The target is a MIP18 family-like domain-containing protein from the archaeal order Desulfurococcales, and the sequence shown may be just one domain of it. The binding site spans β-strands and neighboring loops, and the binder is a nanobody. All structures and outcomes here are computed, not measured.

Target sequence: MTNQDAASKVVERVEKALRRVIVPGFDIDVVSAGIVRLVRVSRDRRRVAIVLDYTGSDPSCFACRFLNWLLWGKLLQRIEEEMRREGFEAVEFFDYRTGLRLGQGEG

Starting nanobody: QVQLVESGGGLVRTGGSLRLSCAASGSISRDYYTKWYRQAPGLQREWIATITSSDFEFYASSVEGRFTGSRENEETVYLYLNNLEPEDTAVYYCEVIDEKYQKSYWGQGTQVTVSS

The predicted pose of the binder on its target:
Amino acid sequence: MTNQDAASKVVERVEKALRRVIVPGFDIDVVSAGIVRLVRVSRDRRRVAIVLDYTGSDPSCFACRFLNWLLWGKLLQRIEEEMRREGFEAVEFFDYRTGLRLGQGEG
Amino acid sequence: QVQLVESGGGLVRTGGSLRLSCAASGSISRDYYTKWYRQAPGLQREWIATITSSDFEFYASSVEGRFTGSRENEETVYLYLNNLEPEDTAVYYCEVIDEKYQKSYWGQGTQVTVSS
């Protein structure tokens, strides 16, 4: 098994777990809905970064237009729970359009 | 004011390597993000890499596995270009994003030319 194959397997495991997360108010998972755009795992495989269409600017992400801040909060919490269930110690969320971390008032 | 300098471009043969540098100085927050783009003649600018302040790195599929970023210090981010192909010929740009002030800054570009 090559290093590339091992890394691909970890990313596939993350994507499979993300497909268990259903968008509030819809009968569709966050990957299929186009909400999750990219997934990255840290080199030590303890942290995961998830890039989301948070701003909802992608016209192909229908569900993104219906999420308010409360529903986004619930969605991110659910994703974090699934990633911790998969053994990751931390999850970082990034906005796809800006590339910036979704910040929580810390500045 | 913020000053941004890209460097490290040049002429290299197919299969060769280069290290690009993006150096930011001036009034910029210490936790800035660096994004890399390239633009071949007659084409639109293409995003290729993002080096976040938290050391996550995102790459376009066209360069993943060949290009690697790293943050050297508070002022400088590198982009290592490996196994270069003629299709990688382009002007490479870095964009530095100061999250605190919600501003972005662009370098002038550095030319990378890959000969067959």

Numbering runs sequentially along each chain, without an antibody scheme. At the start, the binder's CDR2 lays Phe56 and Phe58 across the target's strands, while its Ser54 hydrogen-bonds to target Glu92. Binder Tyr33 and Thr52 rest on target Phe94. Each round alters the working design, the best nanobody so far.

What happens with Thr52Leu, Glu99Asp and Gln102Arg? The variant underperforms in silico and is dropped. Binder Thr52 rests on target Phe94, while in CDR3, Glu99 grazes target Arg101 and Gln102 has no steady partner. The variant cannot be placed reliably, so the contacts do not explain the loss.

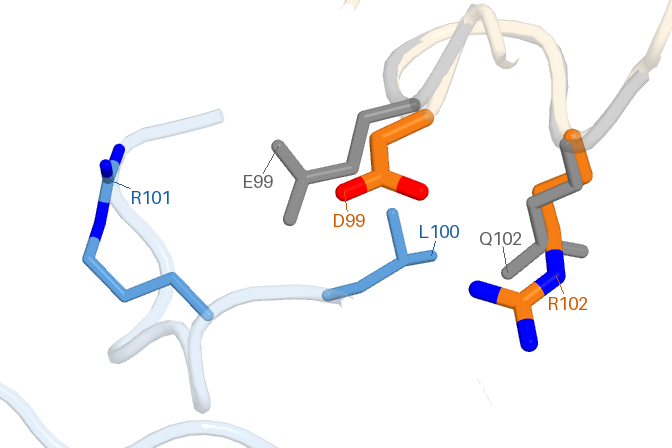
Glu99Asp and Gln102Arg overlaid on the earlier pose near target Leu100 and Arg101, with old side chains gray, new ones orange and target residues blue. Each close-up shows one of several predicted models, with close polar atoms joined by dashes; the description keeps to bonds found in a majority of the models.

How do Tyr33Glu, Ser53Ile and Glu99His fare? They are predicted to be deleterious, and yield no dependable pose. In CDR1, binder Tyr33 lies against target Phe94 and Leu100 and hydrogen-bonds to the Arg101 backbone; the other two residues only brush that arginine. Replacing a ring with a charge beside nonpolar surface may be the cost.

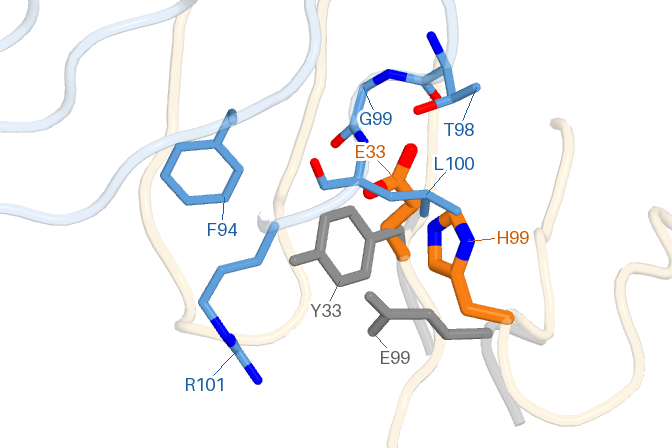
Tyr33Glu and Glu99His overlaid on the earlier pose near target Phe94, Leu100 and Arg101.

What about Thr52Leu, Ser53Asp and Glu57Ser, all in CDR2? This variant outperforms by a wide margin in silico and becomes the working design. Binder Leu52 extends threonine's contact with target Phe94 to Glu92 and Arg101. Binder Asp53 forms a salt bridge with target Arg47, while Ser57 grazes target Arg40 and no longer reaches Arg43.

The pose also shifts. The binder's framework Trp47 settles on target Arg97, Thr98 and Gly99, its Tyr33 and Phe56 leave target Phe94, and its Ser54 trades target Glu92 for Arg43. Fuller packing and charge pairing plausibly help, though no swap is isolated.

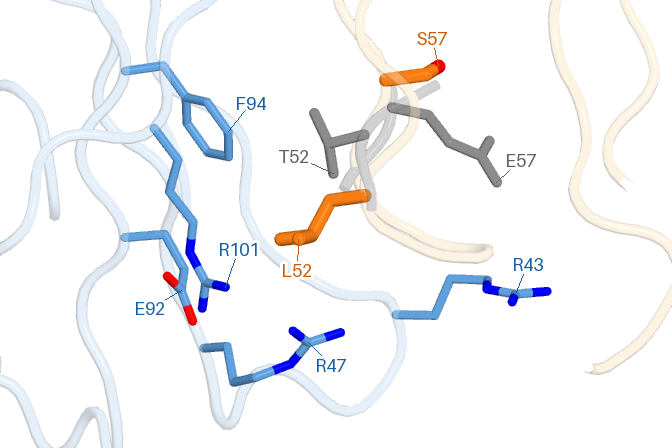
Thr52Leu and Glu57Ser with target Arg43, Arg47, Glu92, Phe94 and Arg101.

What follows from Asp53Thr, Ser54Thr and Asp55Gln? They are predicted to be strongly deleterious, with no trustworthy pose. Binder Asp53 pairs with target Arg47, Ser54 hydrogen-bonds to target Arg43, and Asp55 bridges both arginines. Neutral replacements cannot form those salt bridges, a likely reason for the loss.

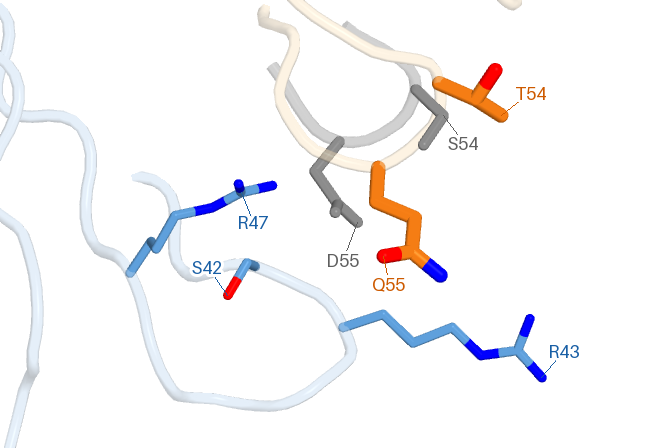
Asp55Gln and Ser54Thr with target Ser42, Arg43 and Arg47.

Where do Leu52Pro, Ser57Val and Phe58Tyr lead? The variant underperforms badly in silico, and its placement is uncertain. Binder Phe58 sits among target Leu38, Arg40, Ala49, Val51 and Phe94, a largely nonpolar patch that may not accept a hydroxyl. Proline could also distort CDR2 and forfeit leucine's packing.

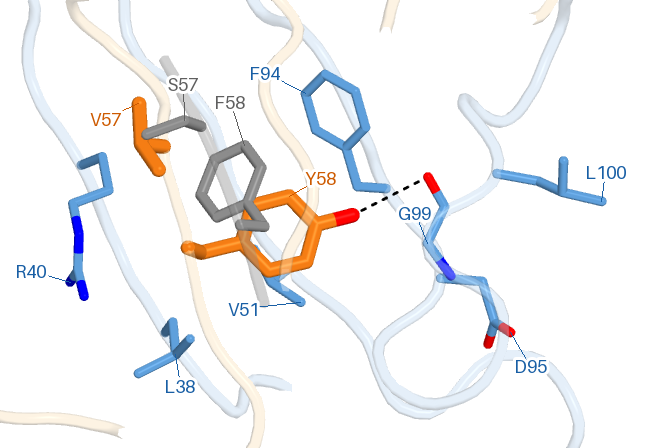
Phe58Tyr and Ser57Val with target residues including Leu38, Arg40, Val51 and Phe94.

How do Phe56Ile, Ser57Gly and Glu99Phe compare? They too are predicted to be highly deleterious, without a reliable pose. Binder Phe56 covers target Arg40 to Ser42, Arg47 to Ala49 and Glu92, a surface that isoleucine probably cannot fill. Phenylalanine at binder position 99 also rules out the salt bridge that Glu99 now makes with target Arg101.

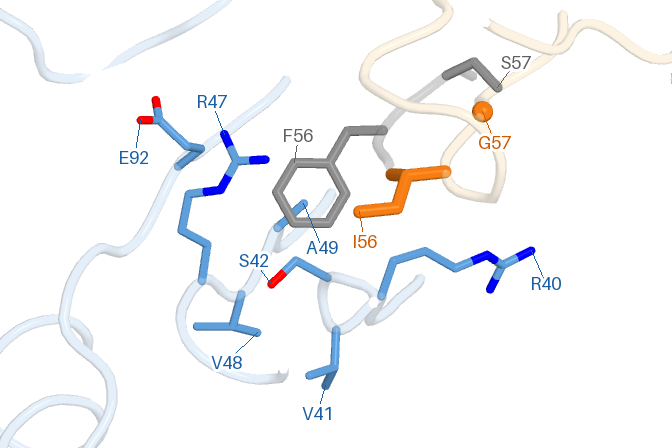
Phe56Ile and Ser57Gly with target Arg40 to Ser42, Arg47 to Ala49 and Glu92.

What comes of Asp53Ser with Ser54Asp? The pair heavily underperforms in silico, leaving the pose unresolved. The binder's acid moves one place along, from a position bridging target Arg47 to one facing Arg43. Net charge is unchanged, which suggests that placement matters.

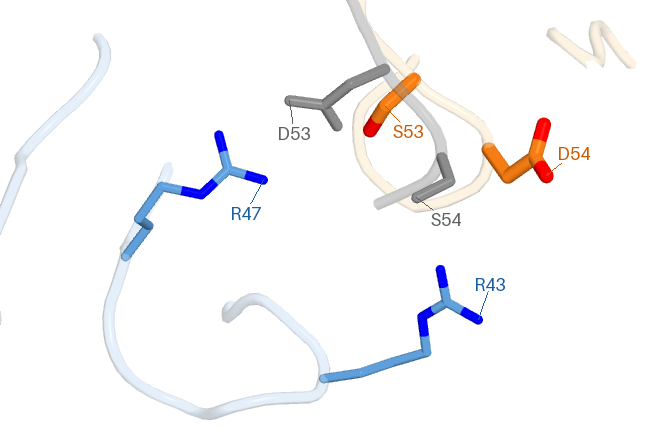
Ser54Asp and Asp53Ser overlaid on the earlier pose beside target Arg43 and Arg47.

And Tyr33Asp, Asp53Glu and Phe56Asp? The prediction is sharply deleterious, with no credible pose. The binder loses the Tyr33 ring on target Arg101 and the broad footprint of Phe56, while its acid facing target Arg47 lengthens. Even near arginines, small acids seem poor substitutes for aromatic packing.

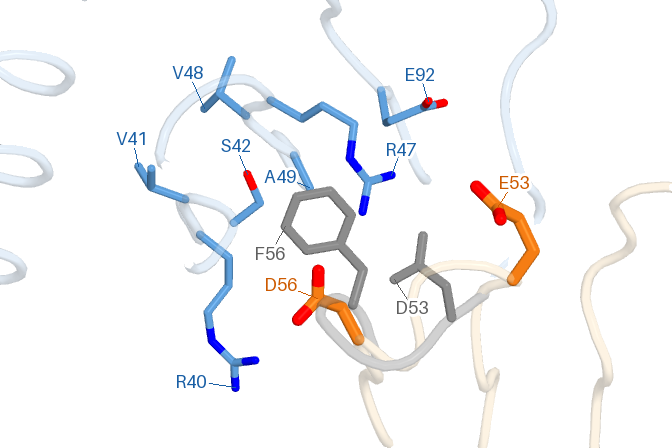
Phe56Asp and Asp53Glu overlaid on the earlier pose near target Arg40, Arg47, Ala49 and Glu92.

What do Ser54Glu and Glu99Asp do? They are predicted to be beneficial and are carried forward. Binder Glu54 lies against target Arg43, replacing serine's hydrogen bond. Binder Asp99 keeps the salt bridge to target Arg101 and adds contact with Gln104, and the binder's Ser57 backbone hydrogen-bonds to target Arg40. Adding an acid while retaining Asp53 may suit this positive patch, though either swap could account for the gain.

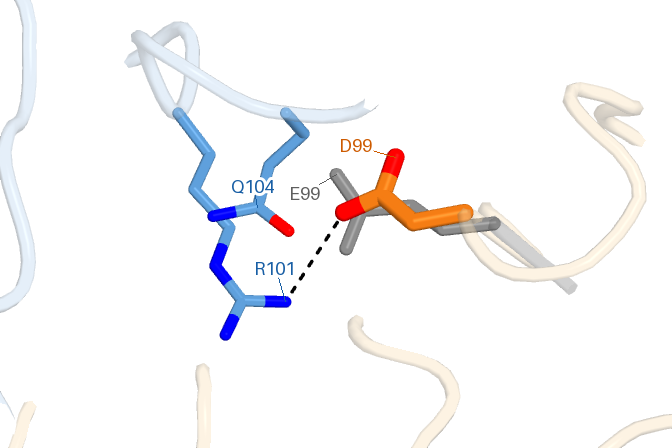
Glu99Asp with target Arg101 and Gln104.

How does the nanobody respond to Tyr33Gln and Ser57Gln? It underperforms greatly in silico, and no firm pose emerges. Glutamine lacks the ring that binder Tyr33 lays on target Arg101. Binder Ser57 bonds to target Arg40 through its backbone, so a longer side chain could matter indirectly, perhaps through crowding.

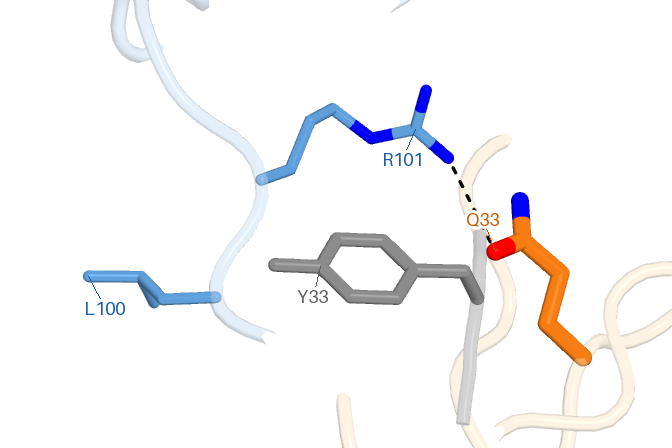
Tyr33Gln with target Leu100 and Arg101.

What is the effect of Lys35Asn, Phe56Tyr and Phe58Tyr? The set is predicted to be very deleterious, with no dependable placement. Binder Lys35 hydrogen-bonds to the backbone of target Thr98, which asparagine may be too short to reach. Both tyrosines also bring hydroxyls to closely packed positions.

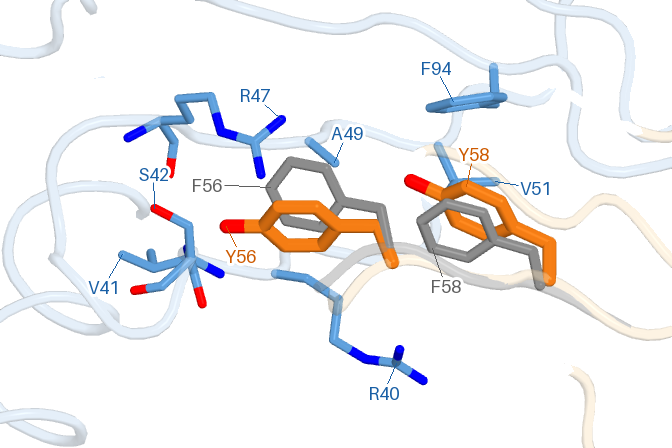
Phe56Tyr and Phe58Tyr overlaid on the earlier pose near target Arg40, Arg47, Ala49, Val51 and Phe94.

What if the swaps are Asp53Asn, Asp55Tyr and Phe58Trp? The variant underperforms severely in silico and lacks a reliable pose. The binder again gives up the aspartates that pair with target Arg43 and Arg47. Tryptophan may also be too bulky for the patch around target Val51.

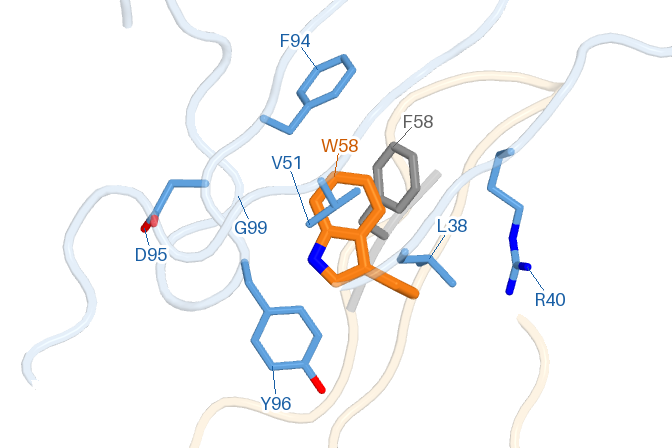
Phe58Trp with target residues including Leu38, Arg40, Val51 and Phe94.

How do Leu52Ala, Asp99Glu and Gln102Glu turn out? They are predicted to be strongly deleterious, although a pose survives. Binder Ala52 still touches target Phe94 but loses Glu92 and Arg101. Binder Glu99 retains the bridge to target Arg101, and Glu102 has no steady partner. Binder Lys35 gains contact with target Gly99, but Asp53 now sits near the like-charged target Glu92. Thinner packing and repulsion plausibly explain the drop.

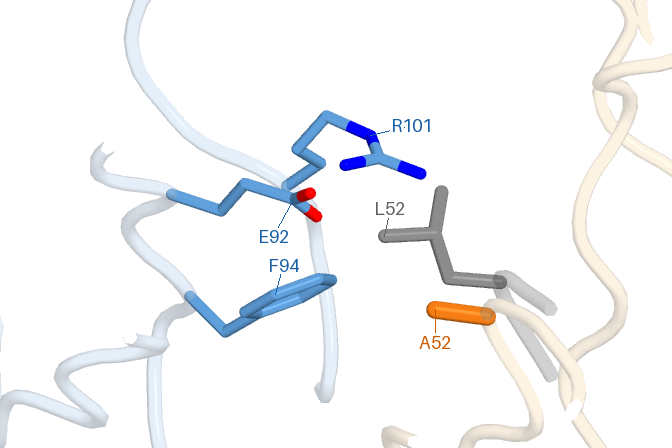
Leu52Ala with target Glu92, Phe94 and Arg101.

What results from Lys35Asn with Phe58Glu? The pair underperforms by far in silico, with no convincing pose. The binder's bond to target Thr98 is again at risk, and a charge replaces the ring on target Leu38, Val51 and Phe94. Burying that charge is probably costly, even with target Arg40 nearby.

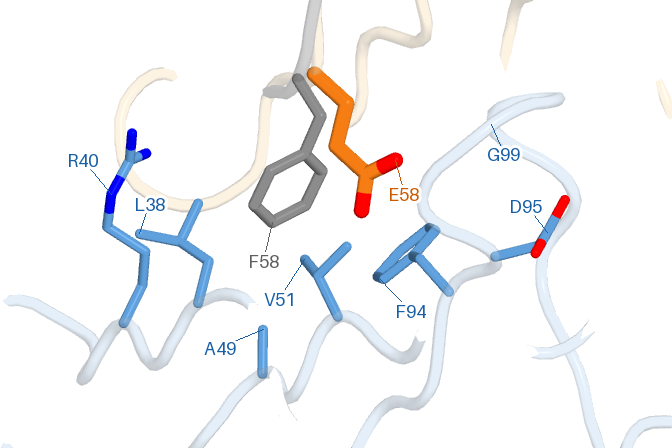
Phe58Glu overlaid on the earlier pose near target Leu38, Arg40, Ala49, Val51 and Phe94.

What about Tyr32Ser, Tyr101Val and Gln102Arg? This variant outperforms in silico and becomes the working design. Binder positions 32 and 101 have no steady target contact before or after, and Arg102 skims target Gly105 as glutamine does. The binder's Asp31 backbone gains a hydrogen bond to target Arg101, so the benefit may be indirect, through loop shape.

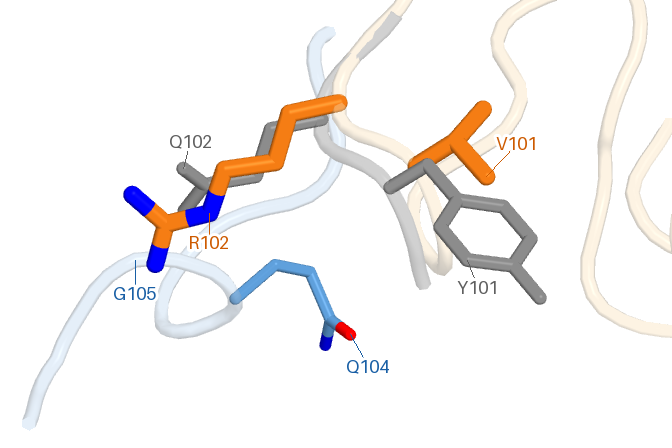
Gln102Arg and Tyr101Val with target Gln104 and Gly105.

How do Asp31Glu and Tyr33Asp perform? They are predicted to be highly deleterious, and the pose becomes uncertain. Both binder positions hydrogen-bond with target Arg101, and Tyr33 also lies against it. Glutamate could in principle keep the backbone bond at position 31, making the lost ring the likelier cause.

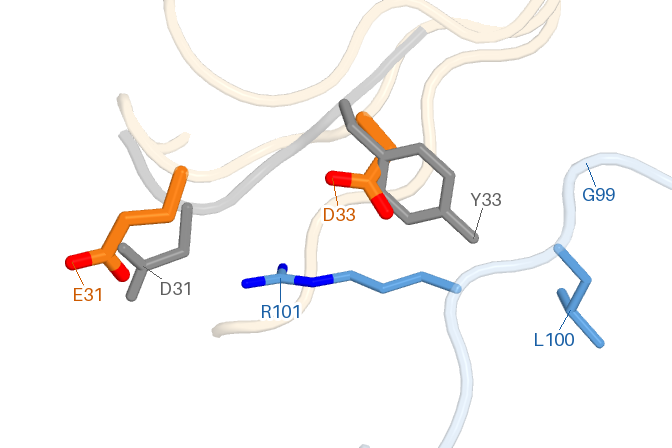
Tyr33Asp and Asp31Glu overlaid on the earlier pose near target Gly99, Leu100 and Arg101.

The best design overall carries Tyr32Ser, Thr52Leu, Ser53Asp, Ser54Glu, Glu57Ser, Glu99Asp, Tyr101Val and Gln102Arg. It far outperforms the start in silico, with a confidently modelled interface. It includes every swap from the first round, so a losing combination need not condemn its parts.

Final nanobody: QVQLVESGGGLVRTGGSLRLSCAASGSISRDSYTKWYRQAPGLQREWIATILDEDFSFYASSVEGRFTGSRENEETVYLYLNNLEPEDTAVYYCEVIDDKVRKSYWGQGTQVTVSS

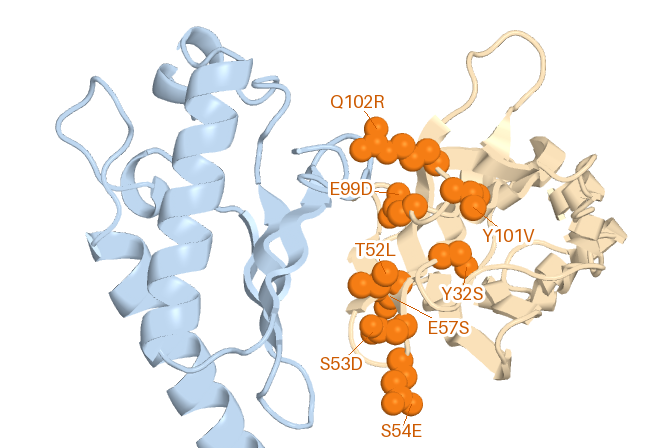
The final complex, with the target pale blue, the binder pale orange and side chains that differ from the start as orange spheres.

The predictions favor a CDR2 that combines nonpolar packing with well-placed acids. Binder Phe56 and Phe58 cover the target's strands, and Leu52 rests on target Glu92 and Phe94. Binder Asp53, Glu54 and Asp55 form salt bridges with target Arg43 and Arg47, beside a small serine at binder position 57. Target Arg101 is met by the binder's Tyr33 ring, Asp31 backbone and Asp99 charge, while binder Lys35, Trp47 and Thr50 hold the target loop from Arg97 to Gly99.

The predictions disfavor replacing the binder's rings at 33, 56 and 58, even with other aromatics at the latter two. They also argue against neutralizing its Asp53 or Asp55, or shortening its Leu52 or Lys35. Because every round combines swaps, these preferences are inferred from patterns rather than isolated effects.